# Shaping a minibinder for a Halobacteriales 2'-5' RNA ligase family protein

Target sequence: MHSVNVPVPGDIIRLARGLASECLTATPRRGHSLVVKRLPDERLRGMVRQVRSVLDGVDPFEIRIEAVDLFRQPPTGTAPVAYLAVDSAGLEQLHQKLCQVFDPVEGFEGEEYDPHVTIARGGDAASLLGREIEPREWTVDRLAVWHPGREMEVESIAL

Starting binder, 66 residues: QYFKSAEEMGEYMLELLRQGKATREELEEIQYILDDNNFDKYPELAQQVFQLLEEQLRRAEEEENQ

Predicted complex (target, then binder):
Amino acid sequence: MHSVNVPVPGDIIRLARGLASECLTATPRRGHSLVVKRLPDERLRGMVRQVRSVLDGVDPFEIRIEAVDLFRQPPTGTAPVAYLAVDSAGLEQLHQKLCQVFDPVEGFEGEEYDPHVTIARGGDAASLLGREIEPREWTVDRLAVWHPGREMEVESIAL
Amino acid sequence: QYFKSAEEMGEYMLELLRQGKATREELEEIQYILDDNNFDKYPELAQQVFQLLEEQLRRAEEEENQ
Repeated sequence: MHSVNVPVPGDIIRLARGLASECLTATPRRGHSLVVKRLPDERLRGMVRQVRSVLDGVDPFEIRIEAVDLFRQPPTGTAPVAYLAVDSAGLEQLHQKLCQVFDPVEGFEGEEYDPHVTIARGGDAASLLGREIEPREWTVDRLAVWHPGREMEVESIAL
Repeated sequence: QYFKSAEEMGEYMLELLRQGKATREELEEIQYILDDNNFDKYPELAQQVFQLLEEQLRRAEEEENQ
């Protein structure tokens, strides 16, 4: 699925990589992303046009990262996923606005939306929970449309 | 690939893994999907996907080491 993403700043990427490197057995996430909304698998030009229309009049907004948290998988054979928890009213409002045009993926989007930047999974990834980090904050003044298979930006949209 | 739900996404991954046709690139993509999404509410589905994925990644590594 294509997606609308927040470009992840280099210092956030370095933070995630540094935290992953403190694990002994966890698998580090190689590419770091911050997904705003997953898009239907439709014609790219039409989707980008709709995204640009939704974004018309949306102002730049702030993102704050202050903590590491976990997705806890099922009790047996479970591999925890450690992530940088994202706190942003603007990002949540943008997600809901996009959900008015593109159906939310049930279970992951809409009311269930939990913005994050994945650090590592499995092994001792849970050891990162509660790790003290210096708070990070930045202003989002553009978004990207991402190609999932190529892990690359195919469109840039200024706010 | 368009999915309406976490359940559809999980069933797609299971079908691909159960058919045994997944390339290394597809196995890595499935791993990214599991890493990027919160499956805490779908424990049985997630467990089945994790189990098959780990088995197929292990087989792929064994073939490379021979």

The target site combines aromatic residues (Phe71, Tyr83, Phe108, Trp146) with positively charged ones (Arg29, Arg38, Arg121), spread over strands and loops. All structures and changes in binding here come from computation, not measurement.

Each step alters the parent sequence, the best design so far. Substituted residues belong to the binder, and their contact partners to the target.

## Step 1: N37P

Binder Asn37 hydrogen-bonds to target Arg38 and rests against Phe108. What does N37P do to affinity?

Prediction: It raises it, and the substitution is kept. The binder shifts, and Pro37 settles against Phe71, Tyr83, Asp114 and His116. Its compact, rigid ring probably suits this largely aromatic patch.

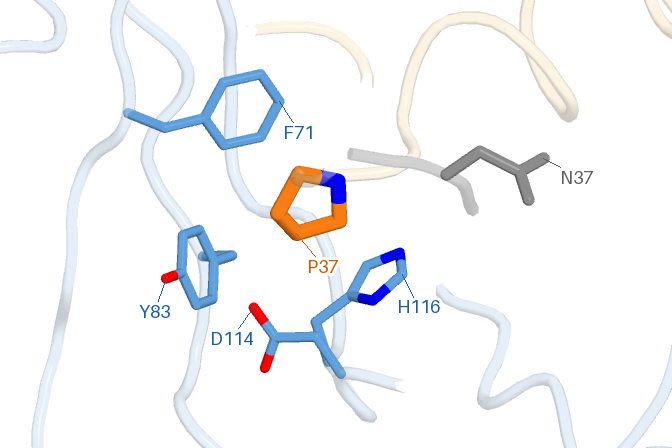
N37P, with the old binder overlaid on the new pose: old side chain gray, new one orange, and target Phe71, Tyr83, Asp114 and His116 blue. The close-ups each come from a single predicted structure, whose polar contacts are dashed; the text follows the consensus of the predictions, so the two can differ.

## Step 2: Q1R, E28N

Gln1 touches target Asp41, while Glu28 pairs with Arg29 and lies near Glu151. Do Q1R and E28N push affinity up or down?

Prediction: Up, and both carry forward. Arg1 forms a salt bridge with Asp41, and Asn28 hydrogen-bonds to the Gly149 backbone. Added attraction, less repulsion from Glu151, or both may be responsible.

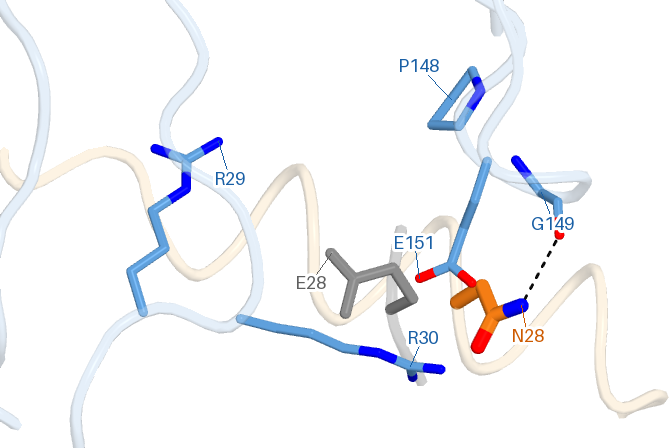
E28N beside target Arg29, Gly149 and Glu151.

## Step 3: D36Q, P37L

Asp36 forms a salt bridge with target Arg38, and Pro37 meets Phe71, Val81, Tyr83 and His116. Does binding rise after D36Q and P37L?

Prediction: No, it falls sharply, so the parent sequence stays. Gln36 touches Arg38 without pairing charges, and Leu37 leaves the proline's patch for Phe108. Either loss could be costly.

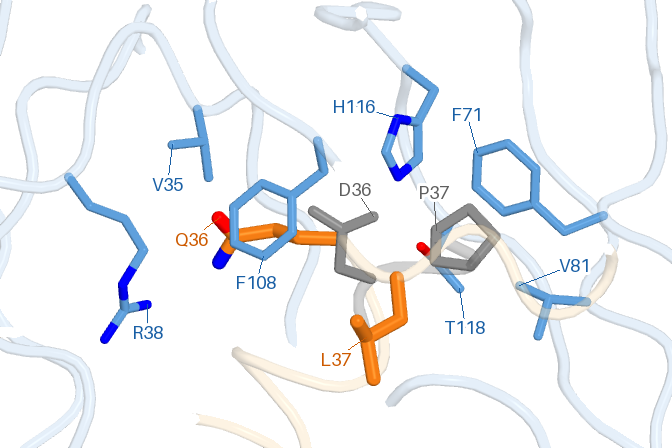
D36Q and P37L with target Arg38, Phe71, Phe108 and His116.

## Step 4: R1D, F3L, D40E

Arg1 pairs with target Asp41, and Phe3 touches Met1. Asp40 contacts Phe71 and bonds to Thr78 and Arg121. How do R1D, F3L and D40E affect affinity?

Prediction: They lower it and are dropped. Leu3 still meets Met1 and Glu40 meets Phe71, but positions 1 and 40 lose their salt bridges, which may contribute.

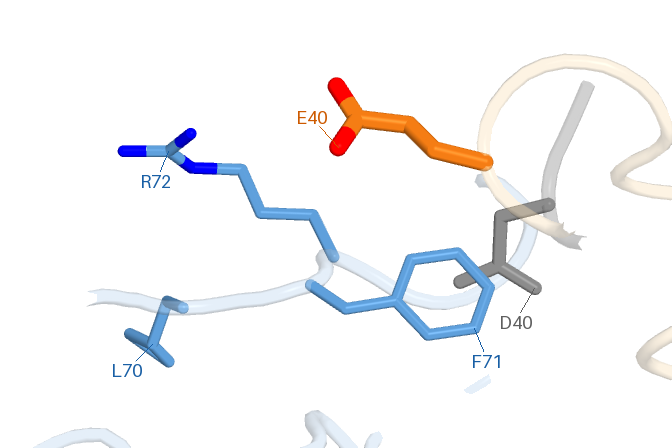
D40E near target Leu70, Phe71 and Arg72, with the old binder overlaid on the new pose.

## Step 5: S5N, D35L

Ser5 touches target Glu106. Asp35, in helix 2, pairs with Arg29 and bonds through its backbone to Thr118. Which way do S5N and D35L move affinity?

Prediction: Steeply down, and neither is kept. The binder cannot be placed reliably, so its contacts are unknown. Removing a negative charge beside Arg29 is a plausible cause.

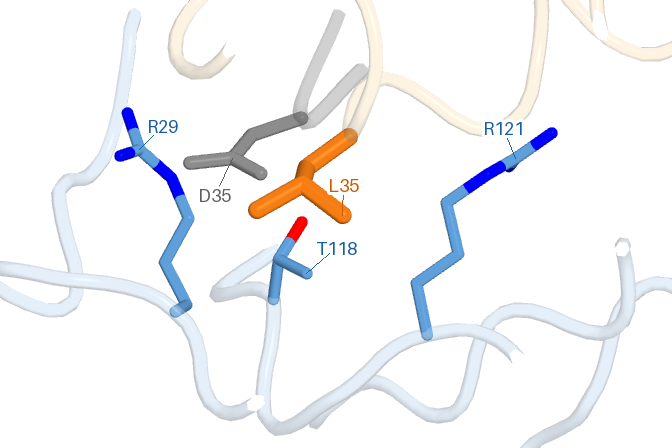
D35L with target Arg29, Thr118 and Arg121.

## Step 6: E29A, L34N, D40H

Glu29 hydrogen-bonds to the backbone of target Met1. The Leu34 backbone and Asp40 side chain both engage Arg121. Do E29A, L34N and D40H strengthen binding?

Prediction: No, it weakens greatly, and the parent sequence stands. His40 meets Phe71, Thr78 and Val81, while Ala29 and Asn34 only graze the target. The lost bonds to Met1 and Arg121 may share the blame.

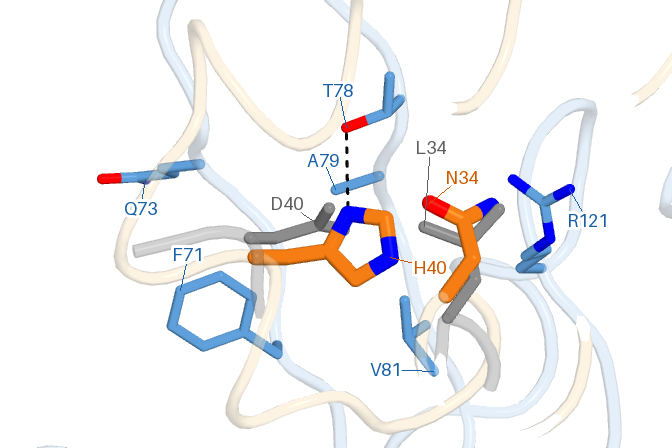
D40H and L34N among target Phe71, Thr78, Val81 and Arg121.

## Step 7: D35E

Asp35 holds target Arg29 by charge and Thr118 by a backbone hydrogen bond. What does D35E do to affinity?

Prediction: It lowers it, so aspartate stays. Glu35 makes the same contacts, which leaves the decline unexplained. Its longer, more flexible side chain may be harder to seat.

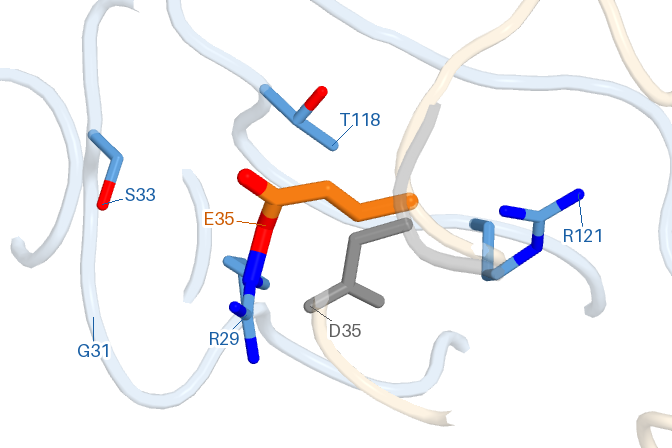
D35E near target Arg29, Thr118 and Arg121.

## Step 8: S5T, Q47A

Ser5 lies against target Glu106, and Gln47, in helix 4, against Gly77. Do S5T and Q47A send affinity up or down?

Prediction: Up, and both join the parent sequence. Thr5 keeps the Glu106 contact, while Ala47 just brushes Gly77, Thr78 and Ala79. Alanine may steady the helix or give this target loop room, though threonine could also contribute.

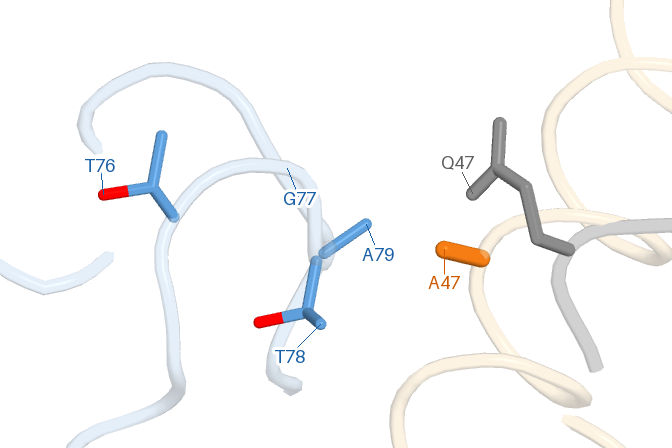
Q47A beside target Thr76, Gly77, Thr78 and Ala79.

## Step 9: Y32H, F39L

Tyr32 hydrogen-bonds to target Ser3 and Asn5 and nestles among Ser33, Val35, Trp146 and Pro148. Phe39 touches Phe108. Does binding rise after Y32H and F39L?

Prediction: No, it drops sharply, and both are discarded. Leu39 still reaches Phe108, but His32 retains only Pro148. The smaller ring probably leaves tyrosine's niche underfilled.

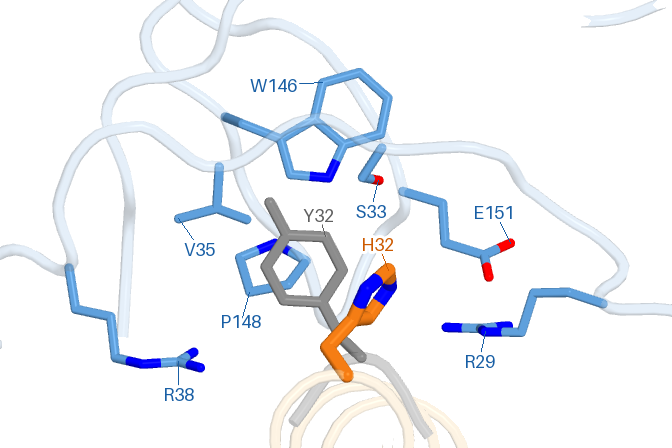
Y32H with target Ser33, Val35, Trp146 and Pro148.

## Step 10: M9Y, Y32D, D40W

Met9 touches target Met1, Val105 and Phe108, Tyr32 sits against Trp146, and Asp40 pairs with Arg121. What do M9Y, Y32D and D40W do to affinity?

Prediction: They reduce it, and none is retained. Tyr9 keeps only Met1, and Trp40 meets Phe71, Ala79 and Val81. Asp32 gains salt bridges to Arg29 and Arg38, apparently too little to offset the combined losses.

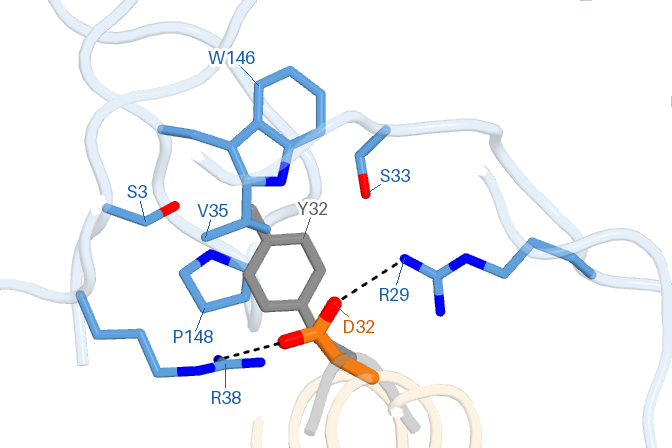
Y32D among target Arg29, Arg38, Trp146 and Pro148.

## Step 11: D35Y

Asp35 pairs with target Arg29, and its backbone bonds to His116 and Thr118. Does D35Y push affinity up or down?

Prediction: Far down, so aspartate remains. Tyr35 lies against Arg29, Thr118 and Arg121 but loses the salt bridge and the His116 bond. Alongside the leucine and glutamate results, this suggests that both charge and short reach matter.

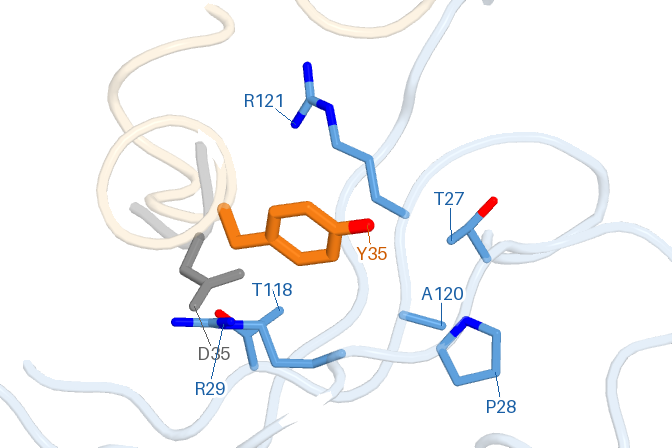
D35Y beside target Arg29, Thr118 and Arg121.

## Step 12: D40G, F50M

Asp40 contacts target Phe71, Pro80, Val81 and Arg121, while Phe50 rests on Thr27, Ala79 and Arg121. Does binding improve with D40G and F50M?

Prediction: No, it declines, leaving the parent sequence unchanged. Gly40 hardly reaches the target, and Met50 keeps only Arg121. Reduced packing, or glycine loosening helix 3, could explain it.

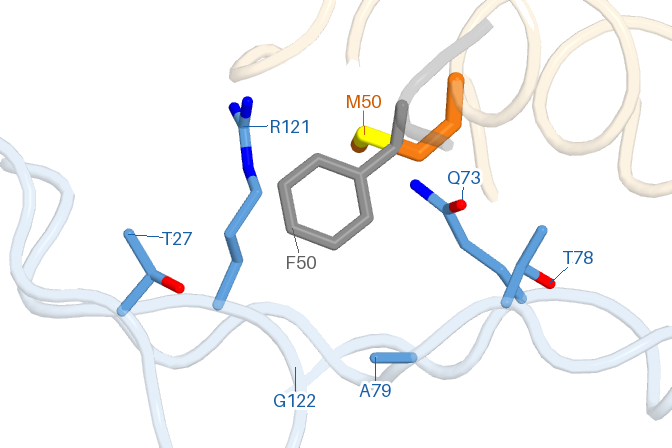
F50M near target Thr27, Ala79 and Arg121.

## Step 13: I33V, L34A, D40A

Ile33 touches target Phe108, while Leu34 and Asp40 both engage Arg121. How do I33V, L34A and D40A change affinity?

Prediction: They raise it, and all carry forward. Val33 keeps Phe108, Ala40 keeps Phe71, and Ala34 makes little contact. Binder Gln31 now hydrogen-bonds to target Arg121, so smaller side chains may let neighbors settle better. The Asp40 salt bridge appears dispensable in this combination.

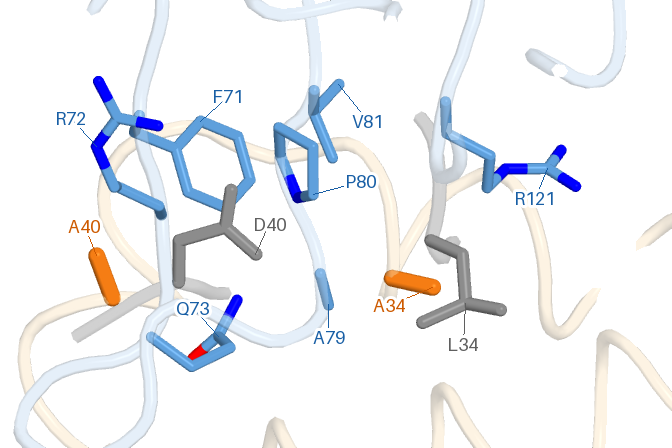
D40A and L34A with target Phe71, Val81 and Arg121.

## Step 14: R1Y, F3I, V33M

Arg1 makes backbone hydrogen bonds with target Asp41, Phe3 touches Met1, and Val33 touches Phe108. Which way do R1Y, F3I and V33M move affinity?

Prediction: Down, and they are set aside. All three new residues merely skim the target, suggesting a looser fit that cannot be traced to one substitution.

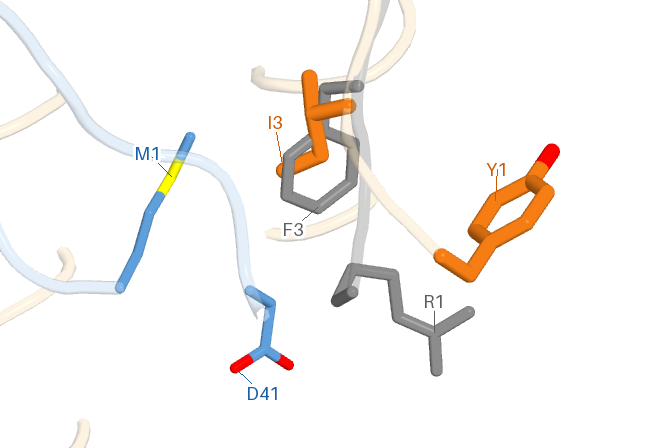
R1Y and F3I with target Met1 and Asp41.

## Step 15: M9W, N38H

Met9 contacts target Met1, Val105 and Phe108. Asn38 touches Phe108 and hydrogen-bonds to the Glu112 backbone. Does binding rise after M9W and N38H?

Prediction: No, it falls, and neither is kept. His38 preserves both contacts and adds Asp114, whereas Trp9 retains only Met1. As with tyrosine, a bulky ring may fit position 9 less well than flexible methionine.

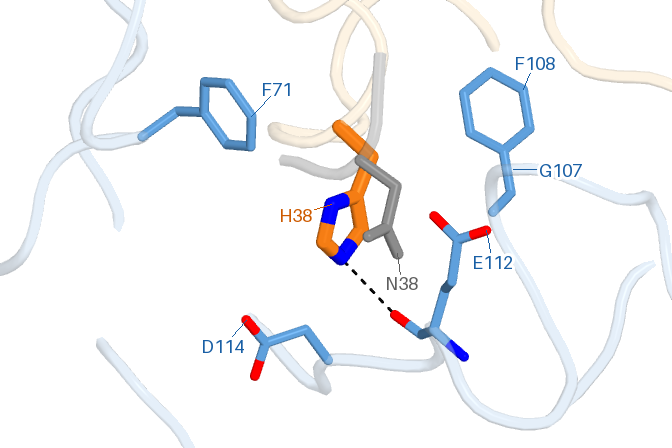
N38H near target Phe108, Glu112 and Asp114.

## Step 16: K4F, N38L, E61L

Lys4 shares a backbone hydrogen bond with target Glu106, Asn38 bonds to Glu112, and Glu61 pairs with Arg30. What do K4F, N38L and E61L do to affinity?

Prediction: They lower it greatly and are dropped. Phe4 keeps the backbone bond, but Leu38 retains only Phe108, and Leu61 has no lasting contact. Losing these polar links probably contributes.

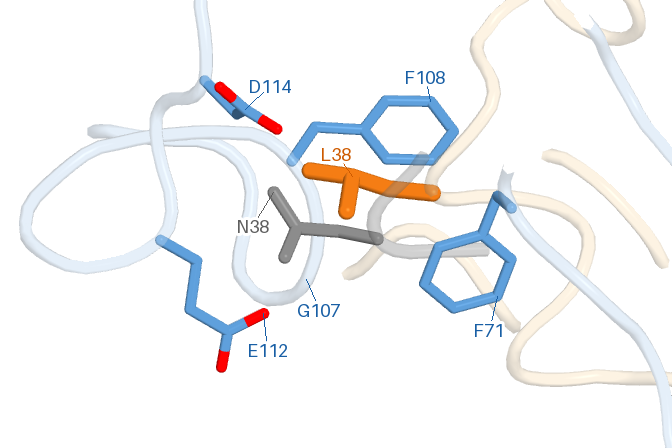
N38L beside target Phe108, Glu112 and Asp114.

## What does this target want from a binder?

The best design, from step 13: RYFKTAEEMGEYMLELLRQGKATREELNEIQYVADDPNFAKYPELAAQVFQLLEEQLRRAEEEENQ

It carries Q1R, S5T, E28N, I33V, L34A, N37P, D40A and Q47A. It is predicted to bind far better than the starting binder, with a confidently modelled interface.

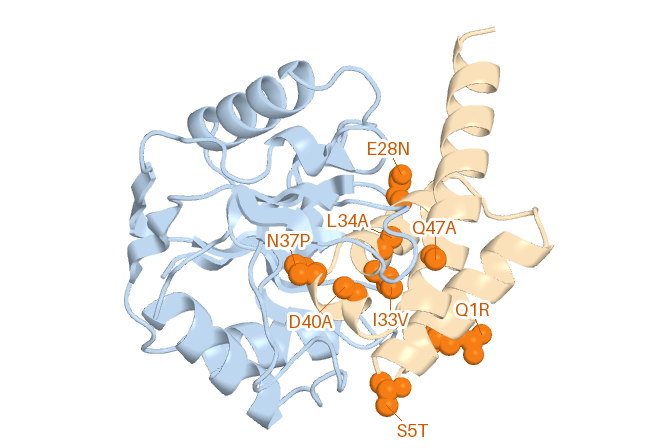
The final complex, with the target pale blue, the binder pale orange and the substituted side chains as orange spheres.

The predictions favor an interface centered on binder positions 32 to 39. Single substitutions give the clearest evidence: proline at 37 against target Phe71, Tyr83 and His116, and a short, acidic aspartate at 35 between target Arg29 and Arg121.

Combined substitutions more tentatively support tyrosine at 32 by target Trp146, aspartate at 36 facing Arg38, and a hydrogen-bonding asparagine at 38. Around this core, the predictions favor flexible methionine at 9, neutral asparagine at 28, aromatic phenylalanine at 50, acidic glutamate at 61, and small alanines at 34, 40 and 47.

They argue against lengthening or neutralizing binder Asp35, shrinking Tyr32, placing bulky rings at 9, or trading the polar side chains at 38 and 61 for leucine.